# Side-chain swaps in an antibody Fv against a DUF4864 protein

The surface this Fv covered, on a DUF4864 domain-containing protein from Roseobacteraceae, ran from a helical patch bearing methionine, arginine and glutamine across neighbouring strands and loops with exposed leucines. The structures and effects described here are all model predictions, and none was tested experimentally.

Target sequence: MRIKLMAVLMVGALAGPVQAQVTPPPEAPETAVQGIEDVIANQLDALRDRNVDLAFTYASPMIQRLFGGPENFGRMVSQGYPMVWNNASSRFVAQQDLGARILQQVMIQDATGGLHMLEYAMIQVDGAWKTDGVSVLPLPDVGV

Starting Fv: VH: QITLKESGPTLVKPTQTLTLTCTVSGFDVEHYNIHWIRQPPGKALEWLGVIGFEDYKEYNAAFMSRLTITKDNSKNQVVLTMNNMDPVDTATYYCARTQLATRYFDYWGQGTLVTVSS VL: DIQMTQSPSSLSASVGDRVTITCKASQDITYLLAWYQQKPGKAPKLLIYDMVNRYTGVPDRFSGSGYGTDFTFTISSLQPEDIATYFCQQDYDKPRTFGQGTKLEIK

Modelled complex:
Amino acid sequence: MRIKLMAVLMVGALAGPVQAQVTPPPEAPETAVQGIEDVIANQLDALRDRNVDLAFTYASPMIQRLFGGPENFGRMVSQGYPMVWNNASSRFVAQQDLGARILQQVMIQDATGGLHMLEYAMIQVDGAWKTDGVSVLPLPDVGV
Amino acid sequence: QITLKESGPTLVKPTQTLTLTCTVSGFDVEHYNIHWIRQPPGKALEWLGVIGFEDYKEYNAAFMSRLTITKDNSKNQVVLTMNNMDPVDTATYYCARTQLATRYFDYWGQGTLVTVSS
Amino acid sequence: DIQMTQSPSSLSASVGDRVTITCKASQDITYLLAWYQQKPGKAPKLLIYDMVNRYTGVPDRFSGSGYGTDFTFTISSLQPEDIATYFCQQDYDKPRTFGQGTKLEIK
């Protein structure tokens, strides 16, 4: 199931042809469960507001166990993912369904205007989508 | 280009201390976890330990009594020190990295063979 | 420590063959398993992470499957350049542990 719950408000990064890489959508929606894009957007909003307690609730059990609590999670994000910690806007670019989980590519613009491509690994836990990993990706070579 | 390179002695005598340096390029060691992993000849890889952000360190319990990992962010280097070397410690030693919220080793060094013998 | 038991320890196959390598964990590790390729004298390379995900630039003939304790790595059509040793690795708990490797040769 795919629900388009939030429009990405991203200024001028990668318009157009990137959308041709979106994986086919799953079945029709059946619940009020937040979709993948909504979960990621809400976590980004929480981090922008420095609400690490809320941001931590969107992390999977494995990520929560890895960092032990919201304070250490917040420090990890600020040190390892400064573009996420200081996110200004985001755009959902591509999604790939790999069975056990879904990979969501997100273009993030940081507070200084820098553009970053990230890959969020998303899993369902008791019907709710959770972030189970985040990788910073090289930007694709789009002009070549 | 992301690279990691191990350097240090290739021959160490029993009881001596081994010091290996991992020099990285293409990323700042400050923002990643750097691990040490070794492979004895003909055996499985063994994870030794990790150094991460804000002085985070963790060692495999089997080695922690004689293992120290340190880093120098300004030199983009991580240093492994292992005391009281024994012939059973003969292995190829690798450094490898993870991003802070990933757990798989996305880049490895070429490895350096360390032989412990008289 | 979580034991990773990999089989077979060595394997010989022809170009074009489907190759399957298995990895068993001594306890439930969910999907937290990676597969690496190591050619002689070279650094290990990540092929598959989180059980099923191909790392950037990895050909789609490489795939992974499984969950819990039983995992499978497959090369759908073996190529000459696939001669290497293949390892699984769990990242569920510390210490991180590895399978003993499977040496793959071409007939």

Numbering runs sequentially along each chain, without an antibody scheme. Binder residues carry a VH or VL label, and unlabelled ones belong to the target. At the start, VH CDR-H2 lay against the helical patch, CDR-H3 reached from there to the strand around Ser135, and VL CDR-L2 covered Leu98 and Leu103. Each variant was compared with its parent sequence, the best design up to that point.

## VL asparagine 53 to valine

VL Asn53, in CDR-L2, rested against Leu98 and Leu103. With valine there, predicted binding improved, and the swap was carried forward. Valine touched the same leucines, which probably suited a nonpolar side chain better than an amide. Elsewhere, VH Ala101 gained a main-chain hydrogen bond with Val134, VL Tyr49 settled against Glu119, and VH Arg103 approached the similarly charged Arg101.

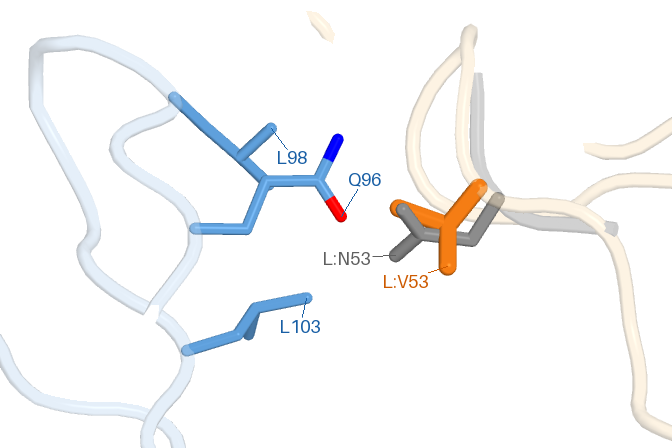
VL asparagine 53 (gray) to valine (orange), with target Gln96, Leu98 and Leu103 in blue and the parent overlaid on the new pose. These views use one predicted model apiece and draw its polar contacts as dashes; the text goes by what most predictions agree on, which may be fewer bonds.

## VH phenylalanine 53 to serine

The ring of VH Phe53, in CDR-H2, lay across Arg75, Met76 and Gln79. Serine severely impaired modelled binding and was dropped. It made no stable contact with the target, presumably being too short to reach the helix.

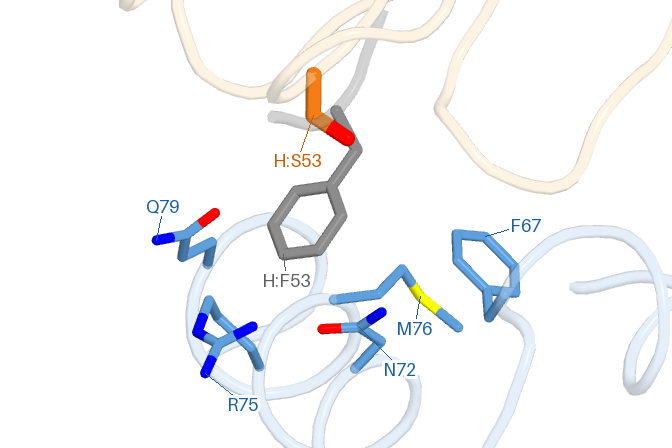
VH phenylalanine 53 to serine, beside target Phe67, Arg75, Met76 and Gln79.

## VH phenylalanine 53 to isoleucine

Isoleucine replaced the same ring over Arg75, Met76 and Gln79. In the model this appeared to compromise binding, so the parent sequence stood. Isoleucine reached only Gln79, and although VH Glu54 now leaned on Arg75, VL Tyr49 lost its packing with Glu119. Hydrophobicity alone seemed a poor substitute for a broad ring.

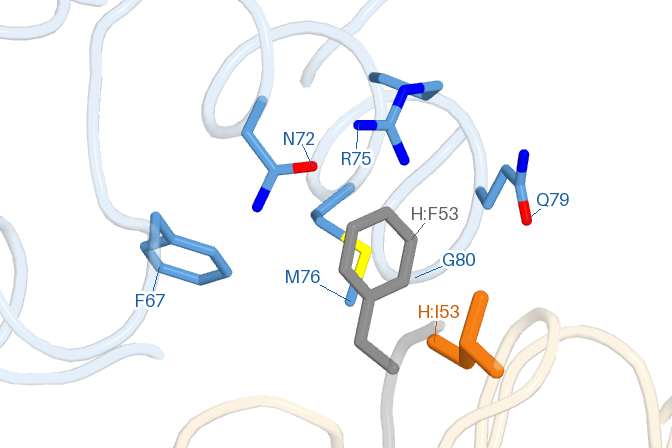
VH phenylalanine 53 to isoleucine, beside target Arg75, Met76, Gln79 and Gly80.

## VH phenylalanine 53 to asparagine

This variant put a small amide where VH Phe53 met the helix. Its predicted grip on the target loosened, and it was set aside. Asparagine hydrogen-bonded to Gln79 and the pose shifted. That bond probably could not repay the lost packing against Arg75 and Met76.

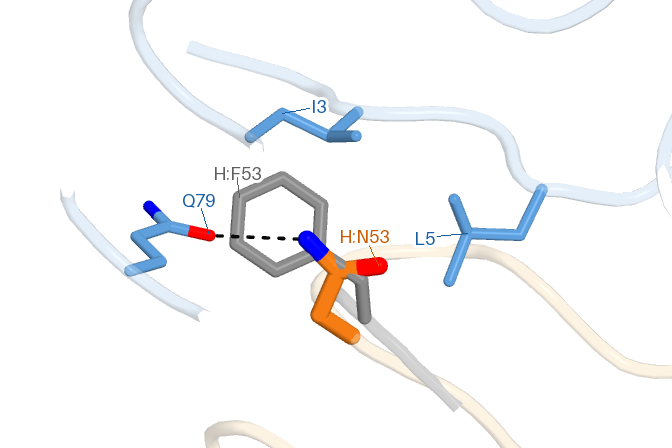
VH phenylalanine 53 to asparagine, with target Ile3, Leu5 and Gln79 and the parent overlaid on the new pose.

## VH glutamine 99 to valine

VH Gln99, in CDR-H3, lay along Ser135 and Val136, hydrogen-bonding to the former and to the backbone of the latter. Valine was expected to lower affinity sharply and was not kept. The complex could not be modelled reliably, so the loss of those hydrogen bonds is only a plausible explanation.

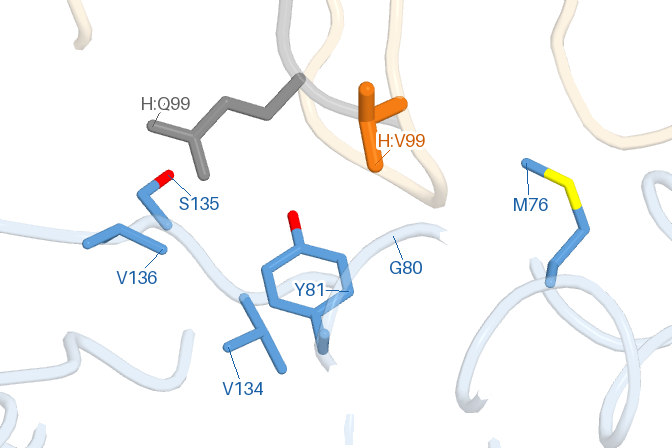
VH glutamine 99 to valine, near target Tyr81, Ser135 and Val136.

## VH threonine 102 to alanine

VH Thr102, also in CDR-H3, sat against Ser135. Of the parent sequence and the alanine variant, the better predicted binder was the variant, by a wide margin, and it became the new parent. Alanine only grazed Tyr81, Val134 and Ser135, so added contact hardly explains the gain. The branched threonine may have crowded the loop against the strand.

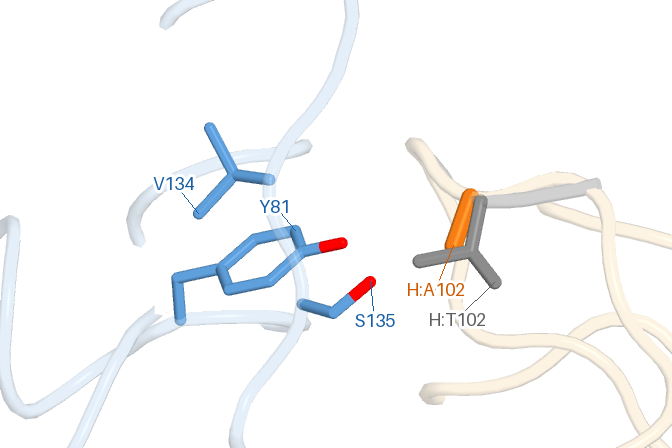
VH threonine 102 to alanine, near target Tyr81, Val134 and Ser135.

## VH leucine 100 to phenylalanine

VH Leu100 extended from CDR-H3 to Met76. With phenylalanine, computed binding improved, and the swap was retained. The ring covered both Met76 and Gly80, likely using the space that a glycine leaves on a helix. VH Phe53 meanwhile traded Gln79 for Phe67 and Asn72, and VH Arg103 lost a salt bridge to Asp132.

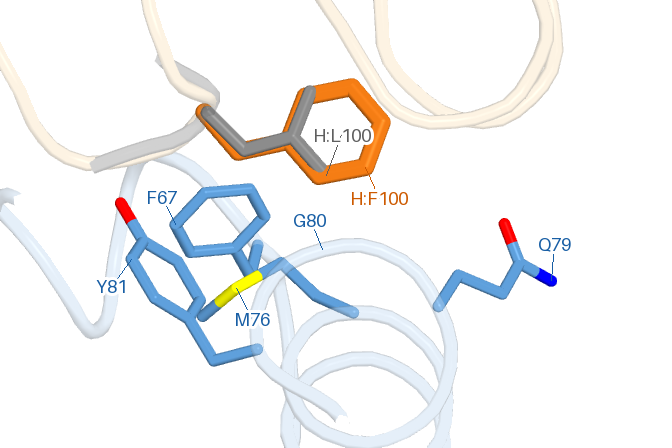
VH leucine 100 to phenylalanine, with target Phe67, Met76, Gly80 and Tyr81.

## VH alanine 102 to lysine

VH Ala102 made only glancing contact with Tyr81, Val134 and Ser135. Lysine badly impaired predicted binding, so alanine stayed. No dependable pose emerged, but a long, charged side chain would be hard to fit if this spot was already cramped for threonine.

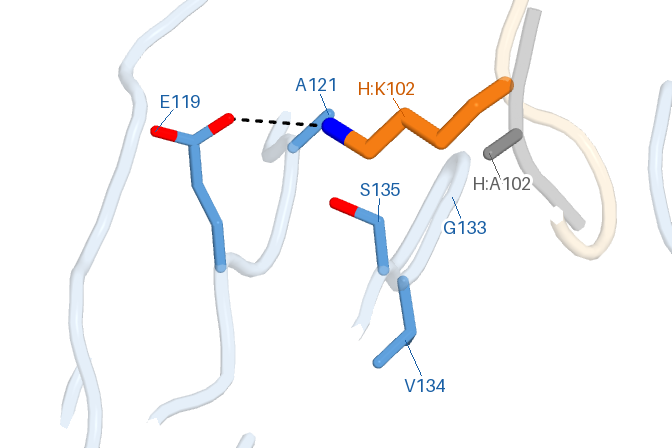
VH alanine 102 to lysine, near target Glu119, Gly133, Val134 and Ser135.

## VH alanine 101 to tyrosine

VH Ala101, in CDR-H3, touched Tyr81, while its backbone hydrogen-bonded to Tyr81 and to the main chain of Val134. Tyrosine appeared to compromise modelled binding heavily and was discarded. Yet it kept those bonds, hydrogen-bonded to Thr131, and added packing that included Ile63, Phe73, Met76 and Gly133. The contacts do not explain the result, though burying so large a ring may have strained the fit.

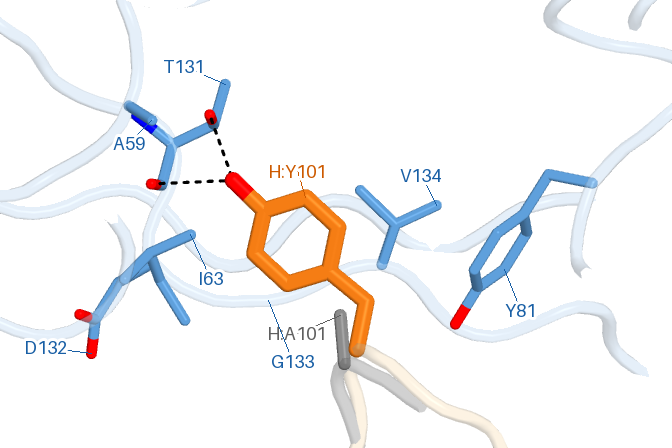
VH alanine 101 to tyrosine, among target Ile63, Tyr81, Thr131 and Val134.

## VL valine 53 to tyrosine

VL Val53 lay on Leu98 and Leu103. With tyrosine, the predicted grip neither tightened nor loosened appreciably, and valine remained. In a shifted pose, tyrosine touched both leucines, Gln96 and Arg101, and hydrogen-bonded to the backbones of Gln96, Leu98 and Arg101. VL Tyr49 and VL Val52 gained leucine contacts, but VL Asp50 left Leu98 and VL Tyr31 lost its bond to Arg101. Gains and losses may have cancelled.

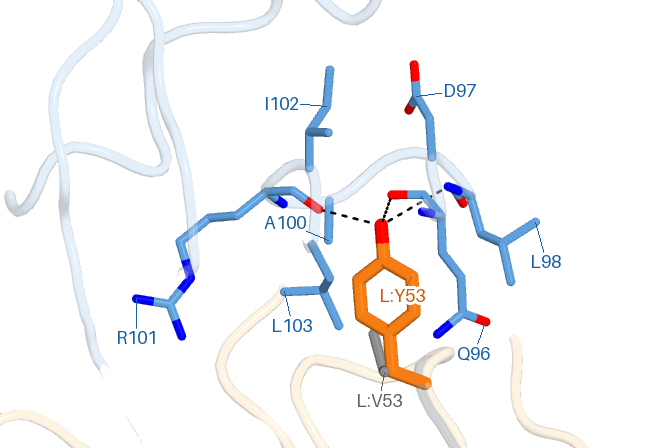
VL valine 53 to tyrosine, with target Gln96, Leu98, Arg101 and Leu103 and the parent overlaid on the new pose.

## VH phenylalanine 53 to arginine

VH Phe53 now nestled among Phe67, Asn72, Arg75 and Met76. Between the parent sequence and the arginine variant, the better predicted binder was the parent, which was kept. Arginine still touched Met76 and hydrogen-bonded to Asn72 and Gln79, while VH Phe100 picked up Gln79. Placing a positive charge beside Arg75 and losing the ring's packing probably outweighed these gains.

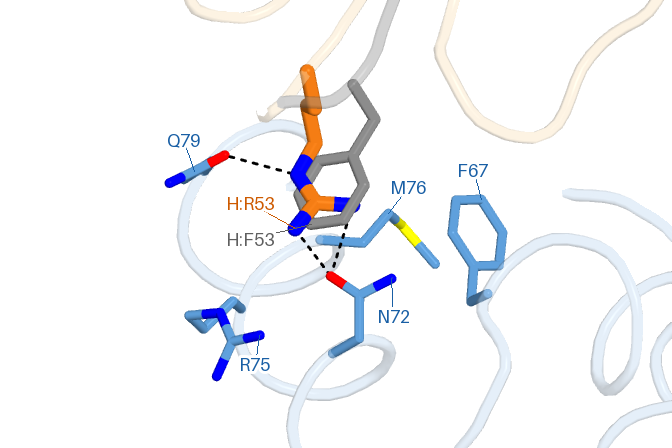
VH phenylalanine 53 to arginine, among target Phe67, Asn72, Arg75, Met76 and Gln79.

## VH phenylalanine 100 to proline

VH Phe100 covered Met76 and Gly80. With proline, computed binding deteriorated greatly, and the swap was dropped. Proline touched Met76 and Tyr81, VH Phe53 exchanged Asn72 for Gln79, and VL Tyr31 lost its bond to Arg101. Besides uncovering Gly80, proline may have restricted the backbone of a closely fitted loop.

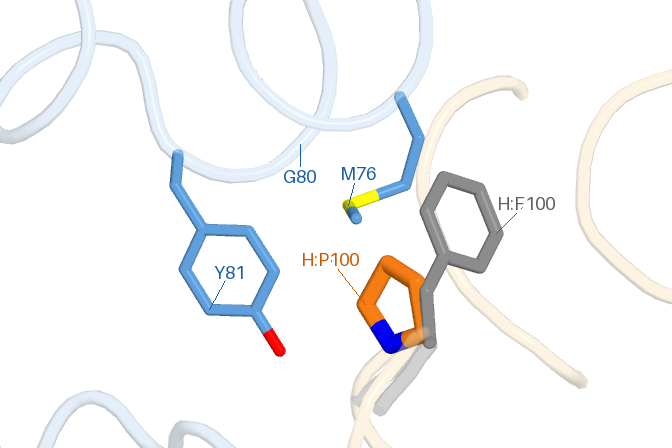
VH phenylalanine 100 to proline, with target Met76, Gly80 and Tyr81 and the parent overlaid on the new pose.

## VH glutamine 99 to methionine

VH Gln99 still lay along Ser135 and Val136, bonded to the Val136 backbone. Methionine strongly impaired predicted binding and was not adopted. It kept the packing and added Tyr81, but lost the hydrogen bond. Together with the valine variant, this suggested that the amide mattered more than side-chain length.

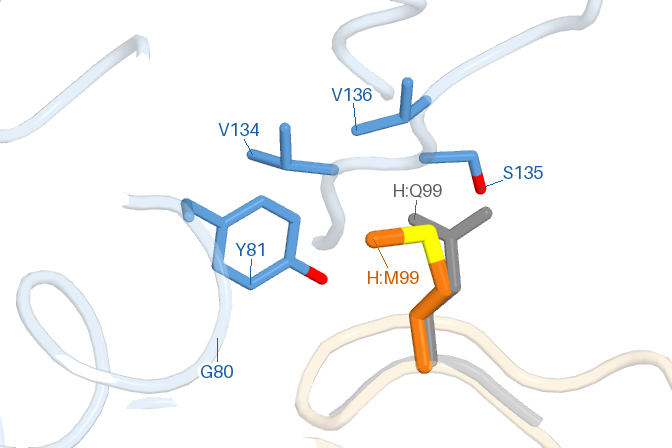
VH glutamine 99 to methionine, near target Tyr81, Ser135 and Val136.

## VH phenylalanine 53 to glycine

Glycine removed the ring that met Phe67, Asn72, Arg75 and Met76. This appeared to compromise modelled binding severely, and the parent sequence stood. Glycine scarcely brushed Met76. VH Phe100 and VH Ala101 both gained contact with Phe67, apparently too little to make up for the ring.

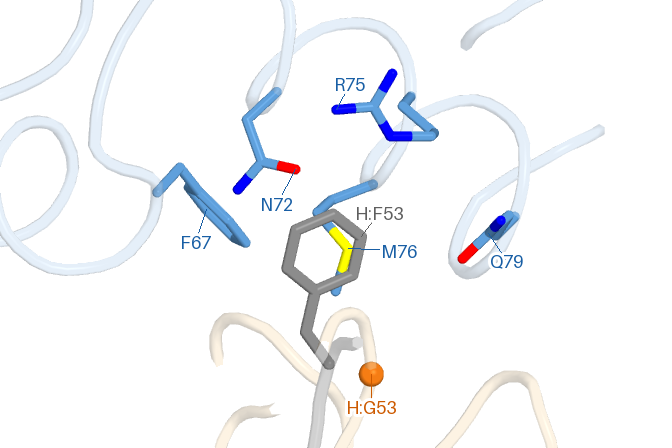
VH phenylalanine 53 to glycine, beside target Phe67, Asn72, Arg75 and Met76.

## VL valine 53, VH alanine 102 and VH phenylalanine 100 together

The best design combined VL asparagine 53 to valine, VH threonine 102 to alanine and VH leucine 100 to phenylalanine. It was predicted to bind far better than the start, with a confidently modelled interface.

Final Fv: VH: QITLKESGPTLVKPTQTLTLTCTVSGFDVEHYNIHWIRQPPGKALEWLGVIGFEDYKEYNAAFMSRLTITKDNSKNQVVLTMNNMDPVDTATYYCARTQFAARYFDYWGQGTLVTVSS VL: DIQMTQSPSSLSASVGDRVTITCKASQDITYLLAWYQQKPGKAPKLLIYDMVVRYTGVPDRFSGSGYGTDFTFTISSLQPEDIATYFCQQDYDKPRTFGQGTKLEIK

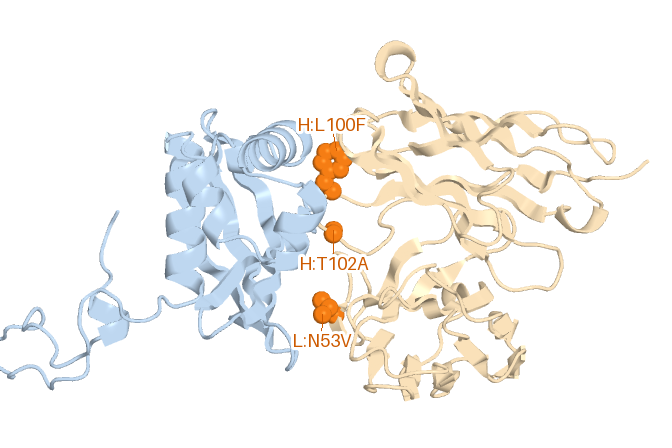
The final complex, with the target pale blue, the binder pale orange and the side chains that differ from the start as orange spheres.

On this target, the predictions favored phenylalanines at VH 53 and VH 100 to cover the helical patch around Met76, and glutamine at VH 99 to hydrogen-bond with the Val136 backbone. They favored small alanines at VH 101 and VH 102, where CDR-H3 ran close to Tyr81 and Val134. VL 53 was more tolerant, with valine and tyrosine serving about equally over Leu98 and Leu103.

They argued against smaller or positively charged residues at VH 53, nonpolar replacements at VH 99, proline at VH 100, and bulk at VH 101 or VH 102, even where a larger side chain offered more contacts.